Student: A phenylalanine sits in a loop at this site, next to a proline and a glutamine. It belongs to the target, a bacterial GAF domain-containing protein, and the binder is a 72-residue miniprotein.

The target sequence is: MDKGKKEGRYLRLCAQIEDLLVKSPDQTARMSTIAAVLIHKMEYFFWCGFYRVDGQRLIVGPYQGPPACQILEGRGVCLAAVQQNQTIVVPDVHQFPGHIACDSRSLSEIVVPVRNTKGEVIAVLDVDSKEKNSFDETDAHYLEKIVALLKD

The starting design is: QPPPLTEEQRRSAKYAVPYLFALAGNPDEETFAELAEKYLPPERARLVREHARELAERYRAEMAANKRRRRQ

Predicted structure:
């Protein structure tokens, strides 16, 4: 997607999501709403959902897309994002050591930490595309702003 | 000597650094630059390679700060 077009779409989506979350009663509803809006508005989003931190592992939370891995543990980019406490943009998932494909159609990925008020990672937003190199700094910037709406 | 990163370039390079560290753990500067060339799209690889020392040092500092936090 063209960079200017992507940015304009994200600006509108951020405003829309913020308005929708005002009435949302809890984090499950907020996460479900975010995933639903994003998957329907971003054509290259193949899978969009959350994984919740549970000790040394990640457990699937609200998501949109084909059935996903229920538990992530050992290795993987989602766990790396938690450990690094940083957004990770993955140009090609099959180049990542220890990658376990939950769905073989996924070729690129972005993982964005969801943090509590102490800055600790409590979940990640995970977004997959069927094409390589789908995610860039524009996705990272705006997805970070979107998940920051989950802060309290 | 390459020009300083613009804000847009810095953001682009910044989001590639965690990926490279995830690939190789804690790579030295030479390895970090080689990974960038091999695994990143060309434009982003160039930015990371040209500023490899700064980007790697900044990221290591962030990782060290995060590690101290988790230990407390």
């Amino acid at each position: 997607m063209d960079k200017g077009k992507k940015e304009g779409r994200y600006l509108r989506l951020c405003a829309q999501i913020e308005d929708l979350l005002v009435k949302s009663p809890d984090q499950t509803a907020r996460m479900s709403t975010i995933a639903a809006v994003l998957i329907h508005k971003m054509e290259y989003f193949f899978w969009c959902g959350f994984y919740r931190v549970d000790g040394q592992r990640l457990i699937v939370g609200p998501y949109q897309g084909p059935p996903a891995c229920q538990i992530l543990e050992g290795r993987g980019v989602c766990l790396a994002a938690v450990q690094q406490n940083q957004t990770i943009v993955v140009p090609d998932v099959h180049q990542f050591p220890g990658h376990i494909a939950c769905d073989s159609r996924s070729l690129s990925e972005i993982v964005v930490p969801v943090r509590n008020t102490k800055g600790e990672v409590i979940a990640v937003l995970d977004v997959d595309s069927k094409e390589k190199n789908s995610f860039d700094e524009t996705d990272a910037h705006y997805l970070e702003k979107i998940v920051a709406l989950l802060k309290d | 000597q390459p020009p300083p990163l613009t804000e847009e370039q810095r953001r682009s390079a910044k989001y590639a650094v965690p990926y490279l560290f995830a690939l190789a753990g804690n790579p030295d500067e030479e390895t970090f630059a080689e990974l960038a060339e091999k695994y990143l799209p060309p434009e982003r690889a160039r930015l990371v390679r040209e500023h490899a020392r700064e980007l790697a040092e900044r990221y290591r500092a962030e990782m060290a700060a995060n590690k101290r936090r988790r230990r407390q």

How do they meet?

Tutor: All the structures and binding effects here are computed predictions, not measurements. That phenylalanine is target F96, touched by Y19, A22 and L23 of the binder's first helix. The second helix reaches target Q95, and the third runs past target Q84 and Q86.

Student: Binder P18, in the first helix, rests on target Q86 and has a backbone hydrogen bond to target Q84, which binder M63 also touches. What do P18R and M63Q do?

Tutor: The mutant is about as likely to bind as the start, by the model. R18 lies against target Q86 and hydrogen-bonds to the target's T87 backbone, while Q63 bonds to that same Q86. The new bonds bring no evident gain, and neither change stays.

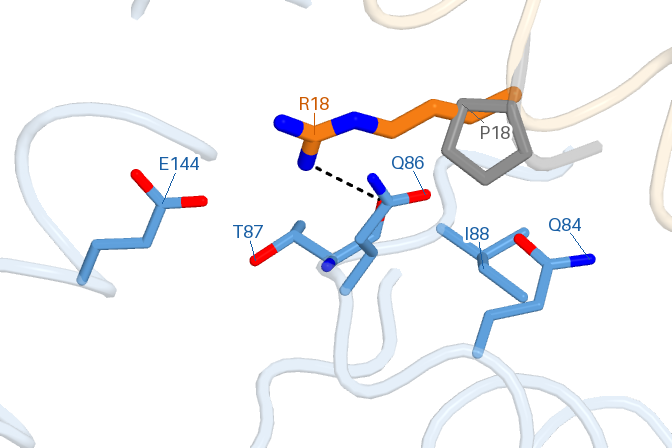
P18R near target Q86 and T87, with the old side chain gray, the new one orange and target residues blue. Here and below, any dashes link polar atoms that lie close in one sampled model; a bond that most other predictions lack is treated as absent in the text.

Student: Binder E8 forms a salt bridge with target K3, and binder Y39 leans on target Q95. What about E8N with Y39H?

Tutor: Affinity is expected to stay level, so the start stands. N8 has no lasting contact, while H39 touches and hydrogen-bonds to target Q95. Either the bridge matters little or the changes offset each other.

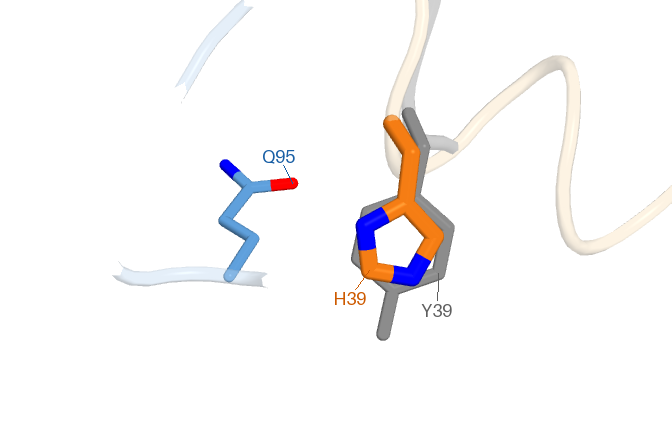
Y39H beside target Q95.

Student: Binder A22 and L23 touch target F96, and the leucine also reaches target P97. What follows from A22H and L23Q?

Tutor: Predicted binding is about the same, and neither is kept. The mutant's placement is uncertain, so contacts cannot explain the result.

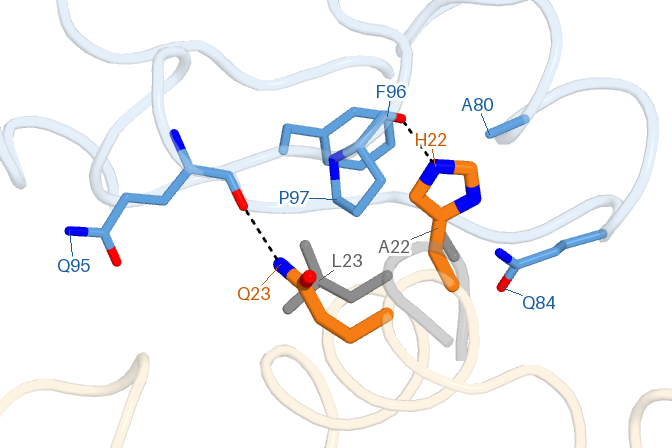
A22H and L23Q near target F96 and P97.

Student: Binder S12 only grazes target E137. Suppose S12H comes with P18A, replacing the proline on target Q86?

Tutor: By the model, binding is no more or less likely, and both are set aside. H12 meets target E137 with a hydrogen bond, but A18 hardly reaches the target, so a gain may cancel a loss.

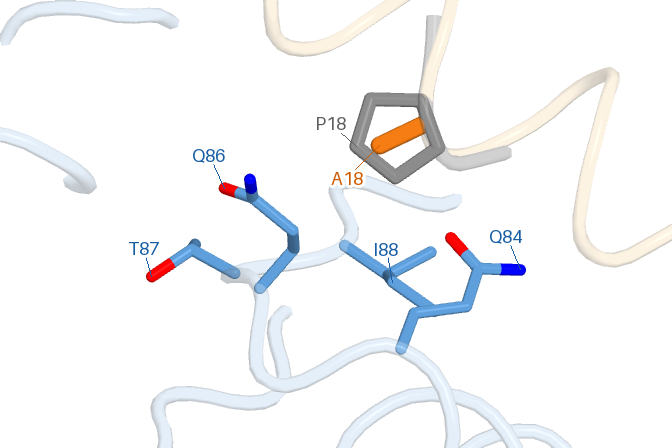
P18A near target Q84, Q86, T87 and I88.

Student: And P18Y alone, at that same spot on target Q86?

Tutor: It is predicted to strengthen binding, making this the best design so far. Y18 both lies against target Q86 and hydrogen-bonds to it. Binder Y15 also gains contact with target V89, and binder A22 with target I88. A broad ring with a polar tip probably suits the glutamine's flat amide.

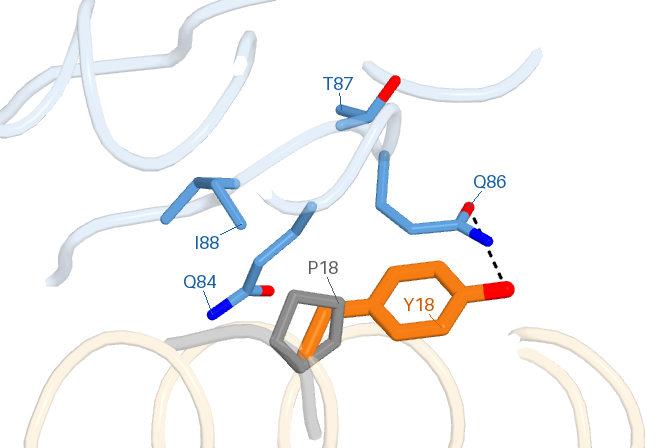
P18Y beside target Q84 and Q86.

Student: Binder E8 now sits near the like charge of target E137. Binder Y15 covers target T87, V89, E137, A140 and E144, hydrogen-bonding to the last. How do E8D and Y15S fare?

Tutor: They are expected to reduce affinity greatly and are dropped. No reliable pose emerges. Serine probably cannot fill the ring's place, though this pair does not separate the two changes.

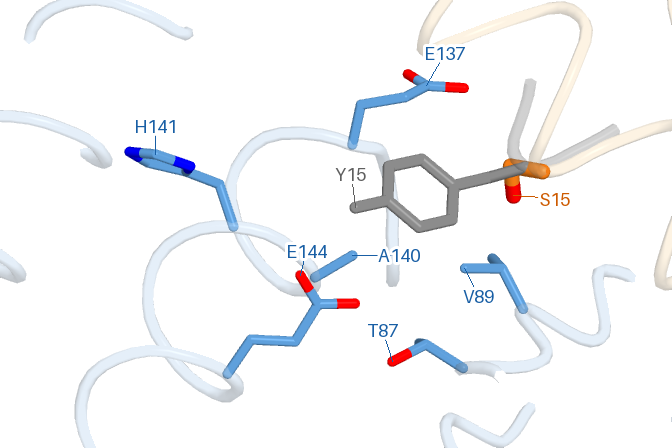
Y15S among target T87, V89, E137, A140 and E144.

Student: What if Y18R replaces the tyrosine on target Q86, and R69K a third-helix arginine with no stable contact?

Tutor: This mutant is less likely to bind, by the model, so both old residues stay. R18 touches target Q86 and bonds to the target's T87 backbone, while K69 remains free. Binder Y15 loses its packing against target E144, which may be the cost.

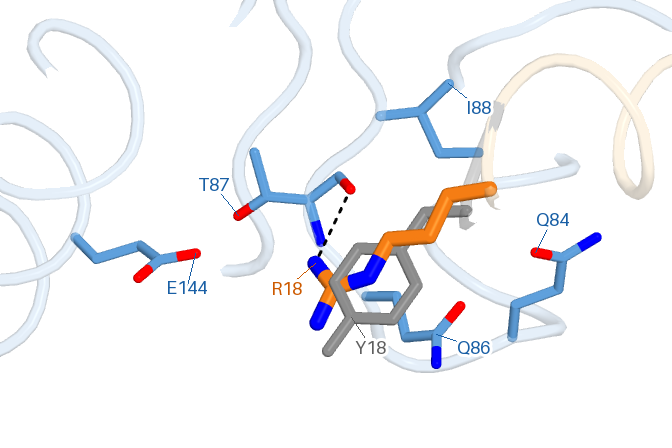
Y18R near target Q86, T87 and E144.

Student: Binder Y39 rests on target Q95, and Y59, in the binder's third helix, hydrogen-bonds to target Q84. What about Y39F with Y59N?

Tutor: Together they are expected to enhance affinity greatly, and they join Y18 in the best design so far. F39 still touches target Q95 without a hydroxyl, and N59 hydrogen-bonds to target Q86. A short amide may fit among these glutamines better than a ring, but neither change can be credited alone.

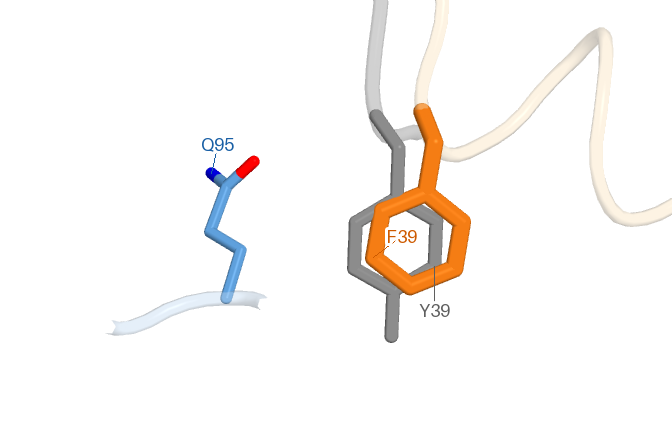
Y39F next to target Q95.

Student: Binder F21 skims target Q84, and binder E62 hydrogen-bonds to target Q86. What comes of F21V and E62L?

Tutor: The pair is predicted to weaken binding sharply and is discarded. V21 settles against target Q84, but L62 scarcely reaches target Q86, and binder N59 loses its bond there too. Leucine's side chain cannot hydrogen-bond, so the loss of the glutamine's polar partners is a plausible cause.

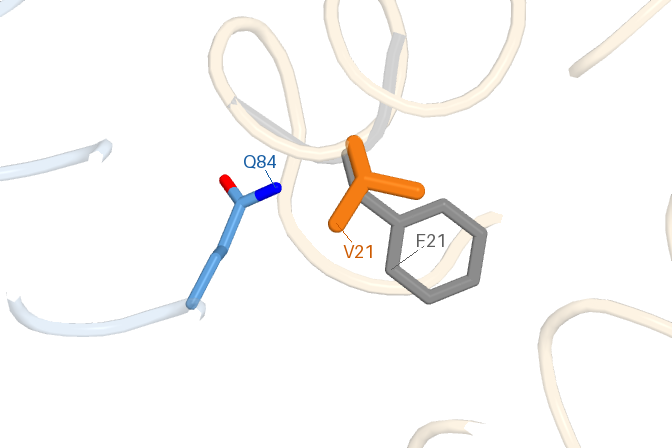
F21V beside target Q84.

Student: Further along the third helix, binder N66 brushes target Q84 and N85, and binder R70 lies against target E120. And N66S with R70H?

Tutor: Little shift in affinity is expected, and neither is adopted. S66 hydrogen-bonds to target N85 and H70 keeps the contact with target E120, apparently a near-even exchange.

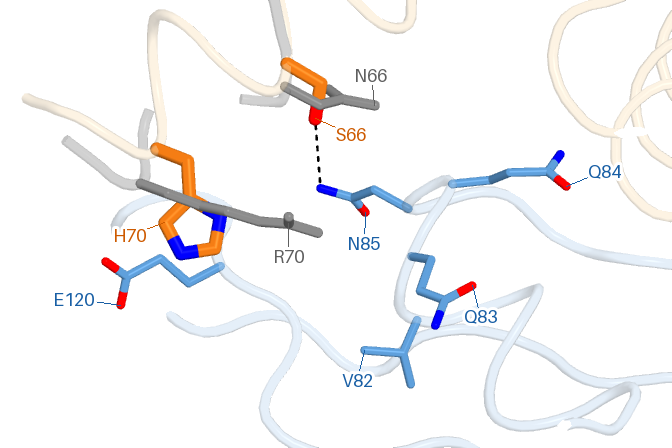
R70H and N66S near target Q84, N85 and E120.

Student: What does Y15E do alone, replacing the ring that spans target T87, V89, E137, A140 and E144?

Tutor: By the model, the mutant is far less likely to bind, so Y15 stays. Its pose is unresolved, but glutamate would bring negative charge near target E137 and E144. Since the serine mutant also fares badly, losing the ring is the likely shared problem.

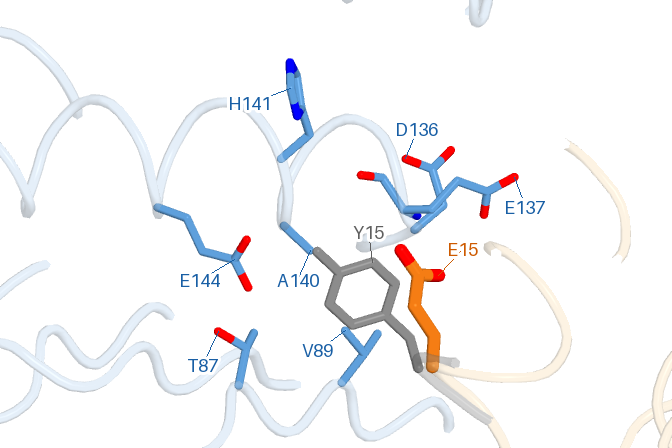
Y15E laid onto the earlier design's pose, near target E137, A140 and E144.

Student: Binder A22 nestles against target I88 and F96, with a backbone hydrogen bond to target Q84. How about A22S?

Tutor: Predicted binding holds steady, and alanine remains. S22 makes the same contacts, suggesting that a hydroxyl fits but adds nothing.

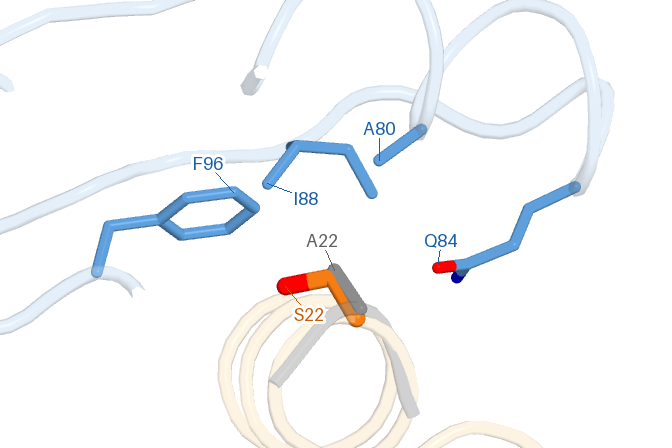
A22S among target A80, Q84, I88 and F96.

Student: Binder Y18 now rests on target Q86 with a backbone bond to target Q84, while binder N66 grazes target Q84 and N85. What of Y18R with N66G?

Tutor: They are expected to reduce affinity and are left behind. R18 keeps those contacts, adding a bond to the target's T87 backbone and a salt bridge with target E144. G66 just brushes target N85. Binder Y15 again stops packing against target E144, hinting at competition.

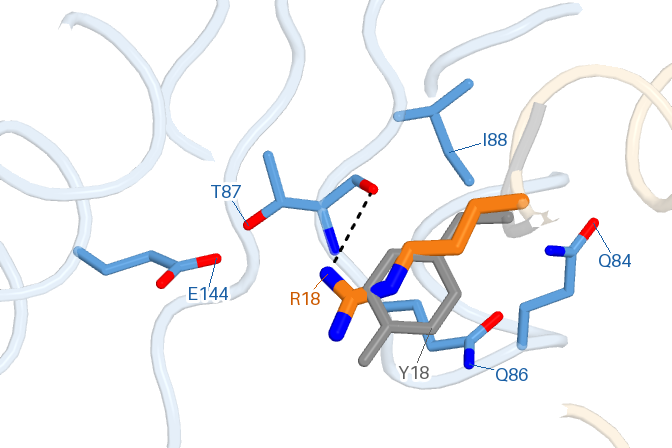
Y18R with target Q84, Q86, T87 and E144.

Student: And Y18R by itself, in place of the ring on target Q86?

Tutor: That too is predicted to weaken binding, so Y18 stays. R18 again bridges to target E144, while binder Y15 loses both its packing and its hydrogen bond there. The arginine alone is enough for the setback, probably because its bridge displaces a more useful contact.

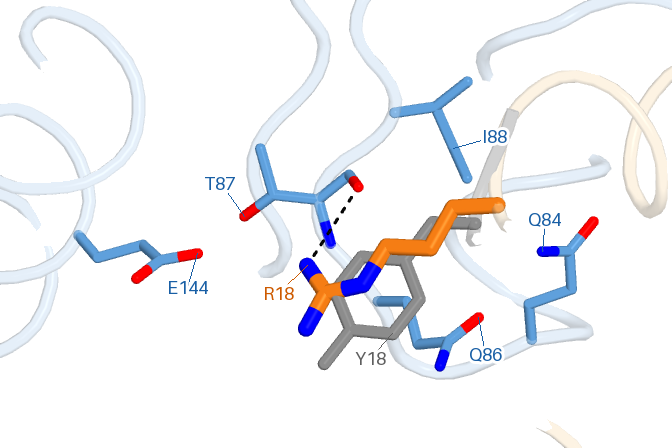
Y18R close to target Q86 and E144.

Student: Binder N59 hydrogen-bonds to target Q86, and binder R69 lightly touches target K118. What happens with N59F and R69V?

Tutor: Binding is much less likely, by the model, and both are rejected. F59 leans on target Q86 without the hydrogen bond, and V69 has no consistent partner. This fits a preference for a small polar residue at binder position 59, though R69V may contribute.

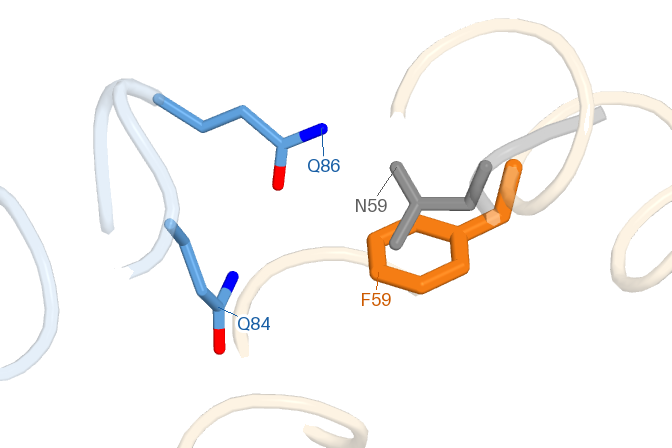
N59F beside target Q84 and Q86.

Student: Suppose Y18R, at target Q86, is paired with A22S, at target I88 and F96?

Tutor: The combination is expected to reduce affinity and is not kept. S22 preserves alanine's contacts, while R18 bridges to target E144 and binder Y15 loses its packing there. Given the single changes, arginine is the likely cause.

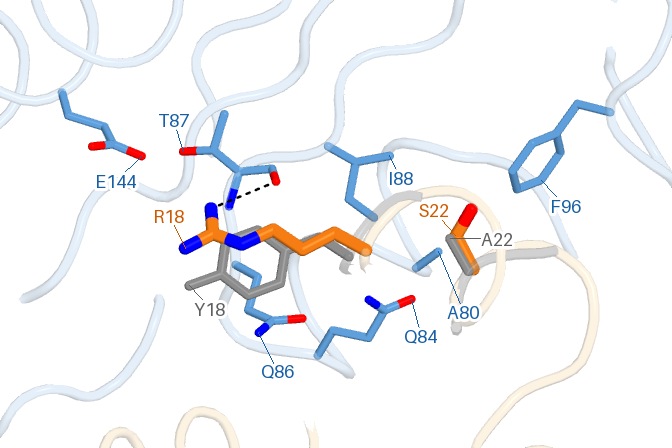
Y18R and A22S near target Q86, I88, F96 and E144.

Student: Binder Y19 lies across target V90 and P91. What does Y19T do?

Tutor: It is predicted to weaken binding, so tyrosine remains. T19 hydrogen-bonds to the target's V89 backbone but gives up the ring's contacts. That bond apparently cannot replace a broad face against valine and proline.

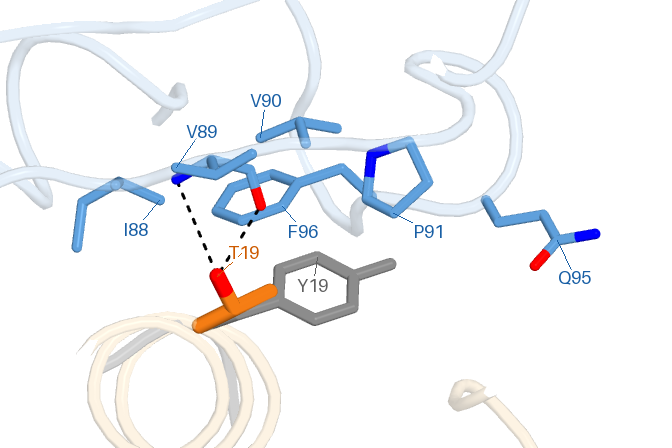
Y19T near target V89, V90 and P91.

Student: Binder S12 hardly meets target E137, and binder R70 rests on target E120. What about S12A with R70E?

Tutor: This mutant is more likely to bind, by the model, and both changes are kept. A12 sits against target E137, while E70 hydrogen-bonds to target N85 and still touches target E120. Alanine may steady the first helix and glutamate may anchor the third, but their shares cannot be separated.

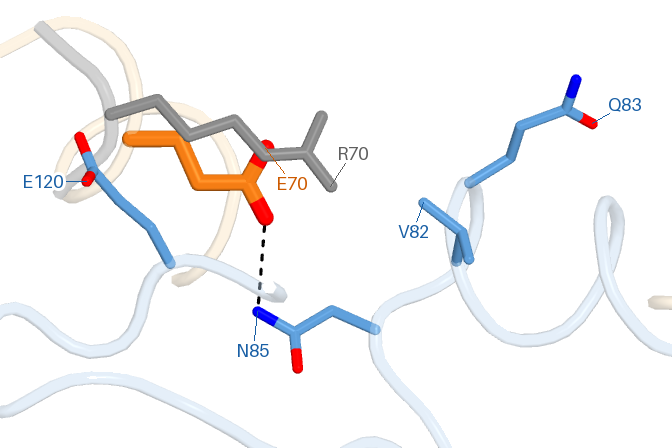
R70E beside target N85 and E120.

Student: Which design is best overall?

Tutor: The one carrying S12A, P18Y, Y39F, Y59N and R70E. By the model, it is far more likely to bind than the start, and its interface is confidently predicted.

Its sequence is: QPPPLTEEQRRAAKYAVYYLFALAGNPDEETFAELAEKFLPPERARLVREHARELAERNRAEMAANKRRERQ

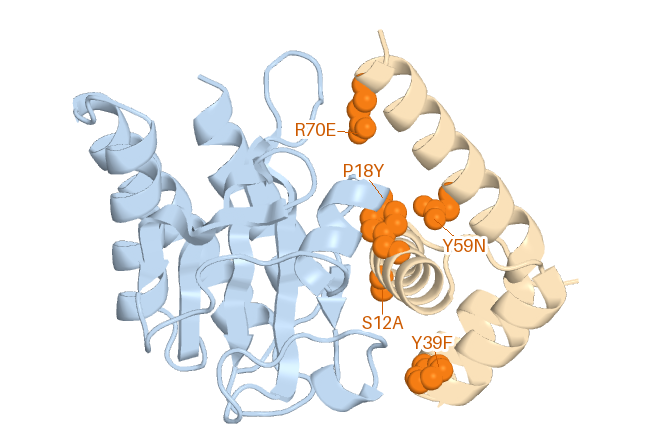
The whole final complex, with the target pale blue, the binder pale orange and side chains that differ from the start as orange spheres.

Student: So what does this target want from a binder?

Tutor: The predictions favor tyrosines along the binder's first helix: Y15 against target T87, E137, A140 and E144, Y18 on target Q86, and Y19 over target V90 and P91. A small residue at binder position 22 fits beside target I88 and F96. From the third helix they favor hydrogen-bonding side chains, N59 and E62 for target Q86 and E70 for target N85. Those preferences, like binder A12 and F39, rest on paired changes.

They disfavor removing the binder's rings at 15 or 19, and mutants with hydrophobic residues at 59 or 62. They also disfavor arginine in place of Y18, where a new salt bridge seems to come at the expense of binder Y15.